Designing a nanobody against a MarR family regulator

The target is a MarR family DNA-binding transcriptional regulator from Actinomycetes.

Target sequence: MDLATLMFVSYRAMDERVVRVIRDAGYDVTPAQARIAQRIADDGSRLTDLAQSAQVTKQTASLLVAALEREGIVERVPDPEDGRARLIRLTERGRAASVAAMEVVMGVEKEWAEHLGPELTRDLREALVRLREVTDPYA

Starting nanobody, numbered sequentially along the chain: EVKLVESGGGLVQPGGSLRLSCAASGSTFRILAMGWYRQTPGKQRDLVADIYPNGNTNYGDSVKGRFTISRDNTKNTVYLQMNSLKPEDTAVYYCYGYRLGGVEYWGQGTQVTVSS

Co-folded model of the target and the binder:
């Protein structure tokens, strides 16, 4: 099995675990909704900027944001620099969901470390970090 | 937008101590994993320590037992207490913040020099 498929299978298993645990904790979100929520800027995002950052159409972003708003994860607030515009930002419930998701990731990483052992886990992390030099234009 | 500002670097003798601080702007500090990386010229940045929103910590092997990371969510600040400093600890130290989805924040760095 090629490396790209191996990495995708591992990523998918982590992602599915996070979403499942978060939904069981009462945050009814899909993976697509979670991914766009993760792109929301600290001081809020205009819908158009959020769509660009999440690499989806404005229509898709609008639907995902509406679902997140219904779940109480995000809110729309006036842009303090342009009162005719709205910013989308995380609510306190959305921030709590983000903290919970981080804890699930840490728990899954601990399980993987127990399976792989400390040496192989360290080597895997180092390899992926070094790969960012050629795969991540922002590294 | 989150901005990270480091302070507390400087020159210290071997065996000495320093405390680094990193002040974060913005309203989302408490959901970030926070930490410190260090870099010597011509090398990659190495993780020194990080601390997660729930208080869990990780340390690089070379600093375990000597360095302690902590955070104060009321001050939006992360600290690195560095004890028993060695010449090998000489580097630029960068504050780092991270949340899920690959959103990363970096400070501009503070120099730490351990020399007699």

All structures and binding changes here are computed predictions, not measurements.

1. S27H in CDR1 and Y52V in CDR2 are predicted to boost binding. H27 keeps serine's backbone hydrogen bond to target D42 and adds hydrogen bonds to D42 and D43, acidic loop residues that suit a polar ring. The smaller V52 holds target M106 but gives up M102, and binder N56 loses M106. The new bonds plausibly outweigh the lost packing, and this variant becomes the running best.

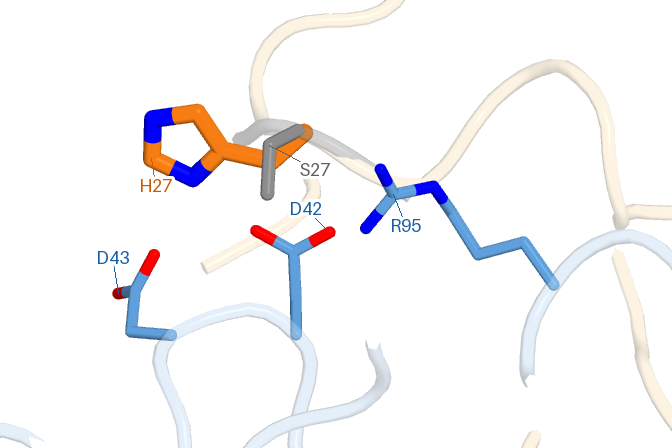
S27H beside target D42, D43 and R95, with the old side chain gray, the new one orange and target residues blue. The close-ups each come from a single predicted structure, whose polar contacts are dashed; the text follows the consensus of the predictions, so the two can differ.

2. G26A in CDR1 with E104I in CDR3 is predicted to diminish binding sharply. G26 only grazed target D42, while E104 formed a salt bridge with target R132 that isoleucine cannot make. The variant has no reliable modelled pose, so contacts cannot apportion the blame. Neither swap is kept.

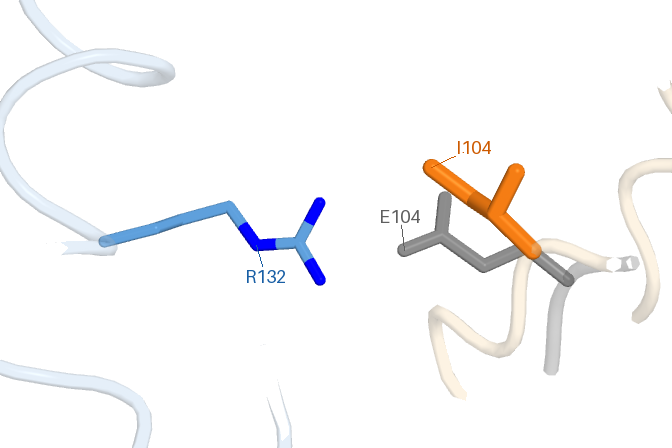
E104I near target R132, with the variant laid onto the earlier design's pose.

3. Swapping I31V in CDR1 and G101P in CDR3 greatly diminishes predicted binding. V31 still meets target R95 and V99 but no longer reaches S98. P101 rests against target Q38 and loses glycine's backbone hydrogen bond to R39; proline has no amide hydrogen to donate. Binder H27 and T28 also lose bonds to target D42, and new ones from R99 and Y105 apparently do not compensate. The running best stands.

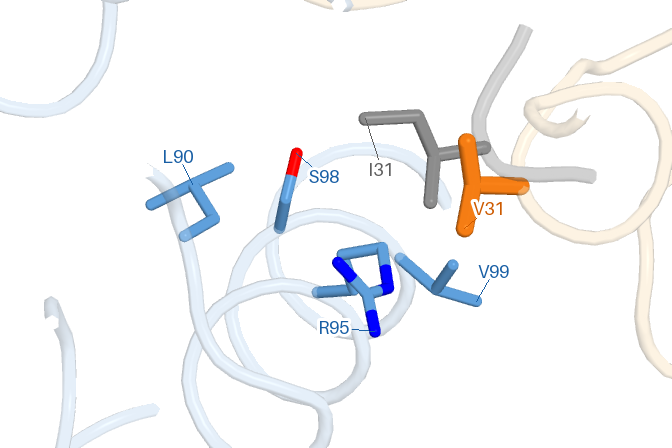
I31V among target L90, R95, S98 and V99.

4. H27Y and I31S, both in CDR1, are predicted to diminish binding severely. Y27 bonds only to the backbone of target D42, giving up D43, and neighboring T28 loses its backbone bond to D42. Small, polar S31 keeps target R95 but leaves S98 and V99. Both parts of the CDR1 grip seem to loosen, despite new packing of binder A33 and V52 on target M102. The swaps are discarded.

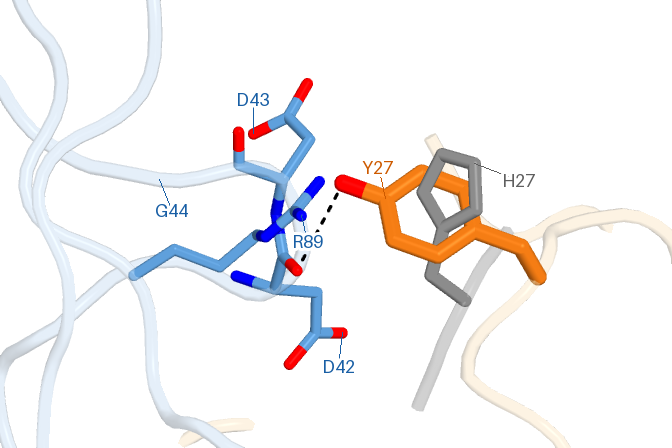
H27Y with target D42, D43, G44 and R89.

5. With Y98W and V103I in CDR3, the model predicts a boost in binding. Tyrosine lay against target M102, and the broader tryptophan covers both M102 and M106, flexible methionines that fit well against aromatic rings. I103, like valine, only brushes target Q38 and R39, while framework E1 gains a backbone hydrogen bond to target D42. Tryptophan is the likelier contributor, though it is not tested alone. Both swaps enter the running best.

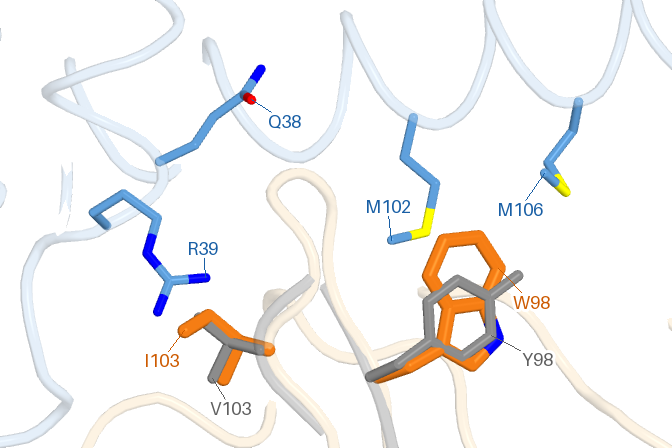
Y98W and V103I with target Q38, R39, M102 and M106.

6. P53I in CDR2 and G101A in CDR3 are expected to diminish binding greatly. Proline sat against target V99, whereas I53 merely skims M102 and M106. A101 keeps the backbone bond to target R39 and adds packing on Q38 and R39, but the nanobody shifts. Binder F29 and R30 find new contacts as E1, V2 and H27 lose contacts with target D42. Either swap could alter a loop's shape, and neither is retained.

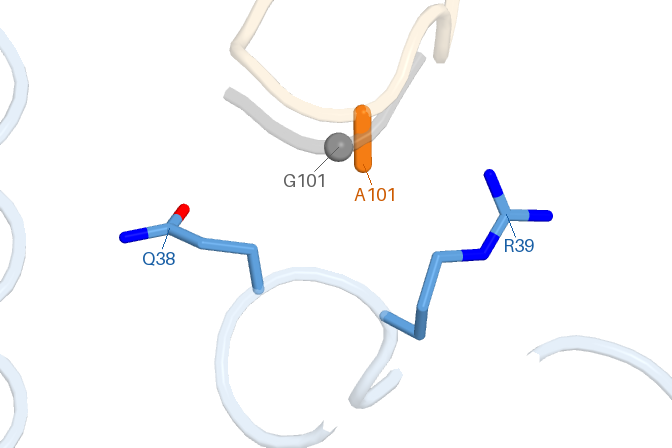
G101A beside target Q38 and R39.

7. Pairing G26I in CDR1 with Y105A in CDR3 steeply diminishes predicted binding. I26 has only the glancing contact with target D42 that glycine had, and A105 loses tyrosine's similar touch. Framework E1 and V2 let go of the target's D42–D43 loop, although binder Q44 picks up target R122. Residues that hardly meet the target may thus position those that do. The running best is unchanged.

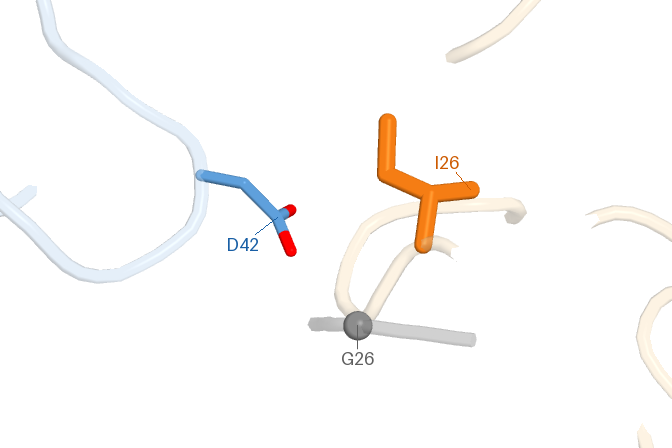
G26I near target D42.

8. G26D in CDR1 plus E104D in CDR3 is predicted to diminish binding heavily. The shorter D104 preserves the salt bridge to target R132. D26 makes no stable contact, and binder E1 and V2 again detach from the acidic loop. Repulsion from target D42 could contribute, but neutral replacements at 26 also appear in poor variants, suggesting a need for glycine's backbone freedom. The pair is dropped.

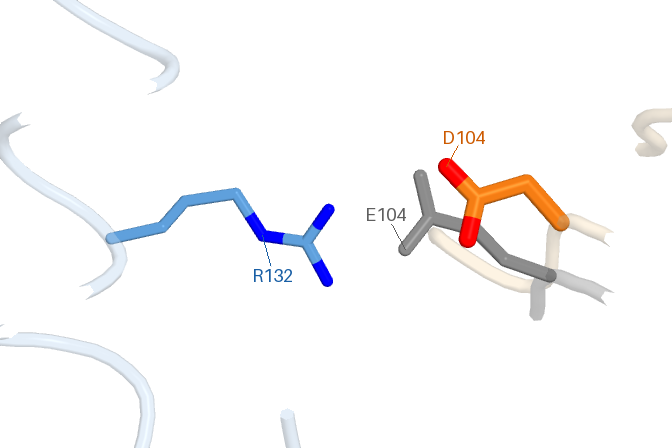
E104D facing target R132.

9. V52Y and N54F in CDR2 are predicted to boost binding. The restored Y52 spans target M102 and M106, where valine reached only M106. F54 gives up asparagine's hydrogen bond to target E103 but lies across M102, E103 and M106, and binder N56 regains M106. Burying more of this largely nonpolar helix face appears to be worth the lost bond. This variant is now the running best.

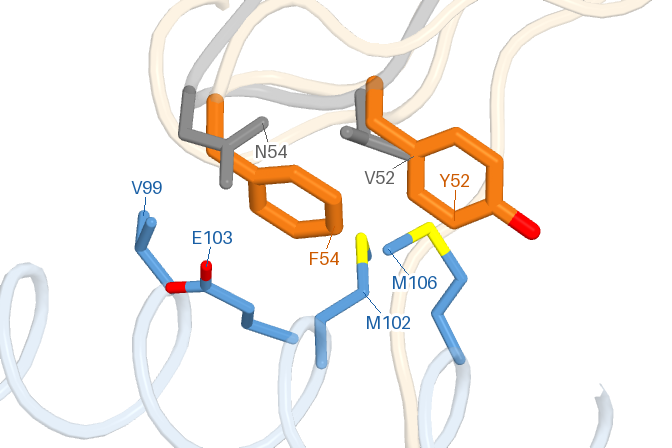
N54F and V52Y with target V99, M102, E103 and M106.

10. The variant with G26R in CDR1 and W98M in CDR3 is predicted to diminish binding drastically. Methionine removes the ring that lay on target M102, and arginine replaces the glycine bordering target D42. An opposite charge might seem to suit that aspartate, but no dependable pose emerges to show what either side chain does. Both are set aside.

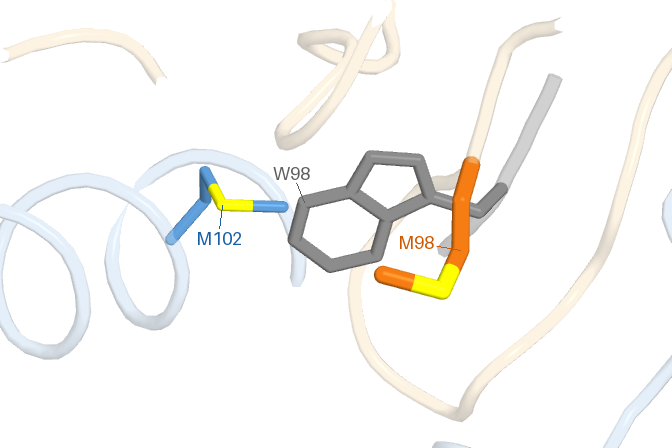
W98M near target M102.

11. P53Y in CDR2 and G101V in CDR3 strongly diminish predicted binding. Y53 has no lasting contact, where proline nestled against target V99 and M102. V101 presses on target Q38 and R39 without the backbone bond to R39. As when these two positions changed before, the nanobody shifts, this time costing binder H27 and T28 hydrogen bonds to target D42. The running best remains.

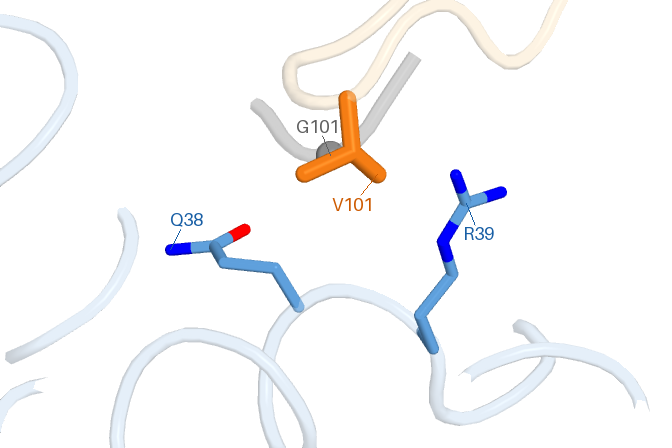
G101V beside target Q38 and R39.

12. Shortening two CDR3 side chains, I103V and E104D, is predicted to diminish binding. V103 loses isoleucine's light touch on target Q38 and R39, D104 still pairs with target R132, and binder H27 loses a hydrogen bond to target D42. The penalty is smaller than when E104D accompanied G26D, which points toward G26D in that variant, although the backgrounds differ. Neither swap carries forward.

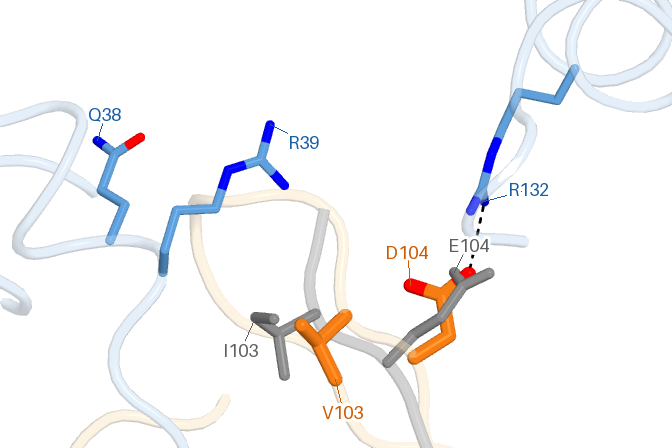
E104D and I103V with target Q38, R39 and R132.

13. F54Y in CDR2 and I103L in CDR3 leave predicted binding essentially unchanged. Y54 keeps target M102 and E103 while trading M106 for V99, and L103 sits more firmly on target R39. Binder W98 gains target M106 as N56 loses it, and R99 gains a hydrogen bond to target A37 as H27 loses one to D42. These exchanges seem to cancel, so the running best keeps F54 and I103.

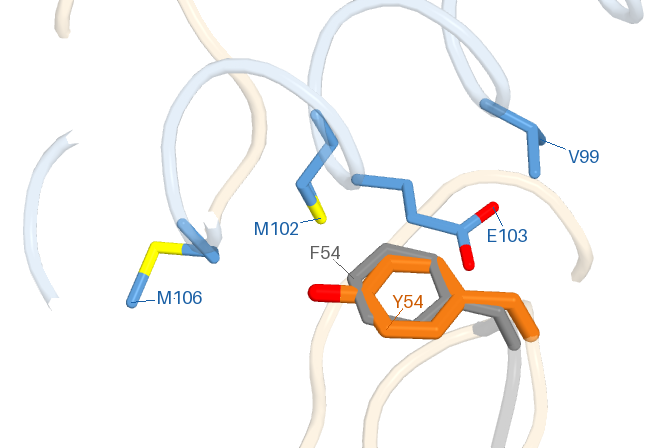
F54Y with target V99, M102, E103 and M106.

14. G26S in CDR1 with G101N in CDR3 is expected to diminish binding by a wide margin. S26 still grazes target D42, and N101 retains the backbone bond to target R39. Binder H27 loses a hydrogen bond to D42, but so it did in the preceding variant without a net cost. Contacts therefore explain little, and backbone strain from replacing either glycine is a possibility. Both glycines stay.

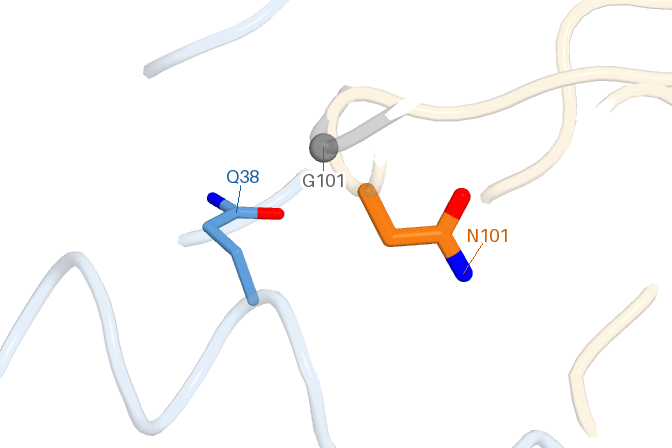
G101N near target Q38.

15. The CDR3 swaps L100Q and I103D are predicted to diminish binding. Leucine fitted among target Q38, A101, M102 and V105; glutamine loses Q38 and puts a polar amide against the nonpolar remainder. D103 only skirts target R39 and I40, forming no salt bridge. Binder G101 loses its bond to R39, which new contacts from R99 to target A37 and Q38 apparently cannot offset. The variant is not kept.

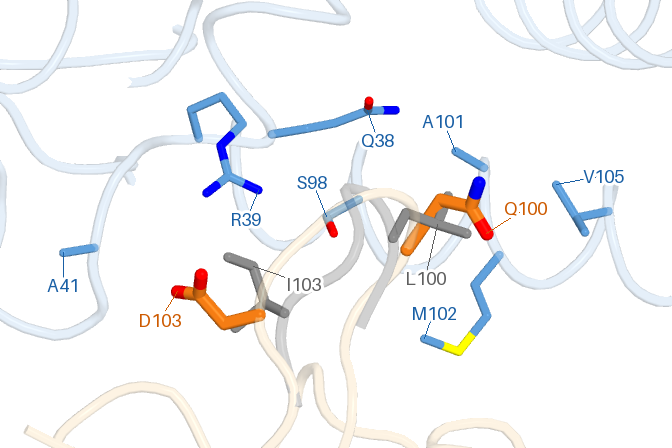
L100Q and I103D with target Q38, R39, A41, S98, A101, M102 and V105.

16. Y52I in CDR2 and G101S in CDR3 are predicted to diminish binding sharply. They remove the ring covering target M102 and M106 and the glycine bonded to target R39, and the model finds no convincing pose. Since the running best once carried valine at 52, the glycine swap is the stronger suspect. Neither is adopted.

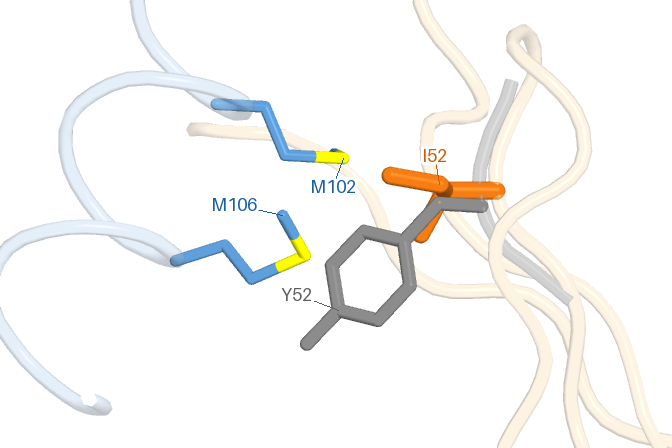
Y52I near target M102 and M106, with the variant laid onto the earlier design's pose.

The best design overall is variant 9, which differs from the start by S27H, N54F, Y98W and V103I. It has a confidently modelled interface and is predicted to bind far better than the starting nanobody.

Final sequence: EVKLVESGGGLVQPGGSLRLSCAASGHTFRILAMGWYRQTPGKQRDLVADIYPFGNTNYGDSVKGRFTISRDNTKNTVYLQMNSLKPEDTAVYYCYGWRLGGIEYWGQGTQVTVSS

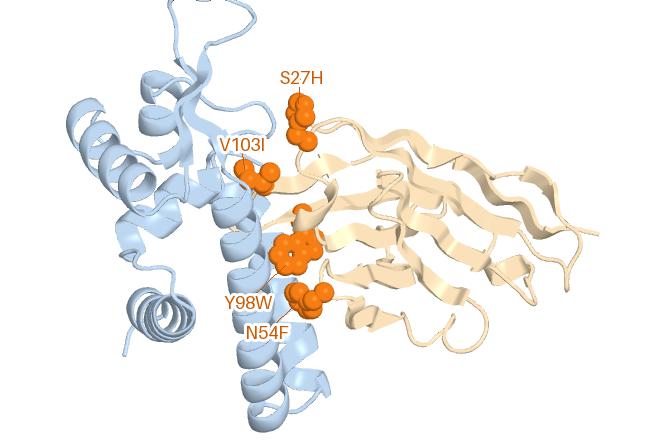
The final complex, with the target pale blue, the binder pale orange and side chains that differ from the start as orange spheres.

For this target, the predictions favor nonpolar cover over the helix face bearing V99, M102, V105 and M106. That means aromatic rings at binder positions 52, 54 and 98, proline at 53, and aliphatic I31 and L100. The target's D42–D43 loop calls for hydrogen bonds from binder H27 and T28, supported by E1 and V2, while binder R99 and G101 bond to the target's Q38–I40 stretch. Binder R30 and E104 supply opposite charges for target E92 and R132, and position 103 appears to accept isoleucine or leucine.

The predictions argue against replacing binder G26 or G101, since every variant that did so fared far worse, although always with a second swap. They also disfavor replacing P53, putting polar side chains at 31 or 100, and gaining packing at the expense of the hydrogen bonds to target D42.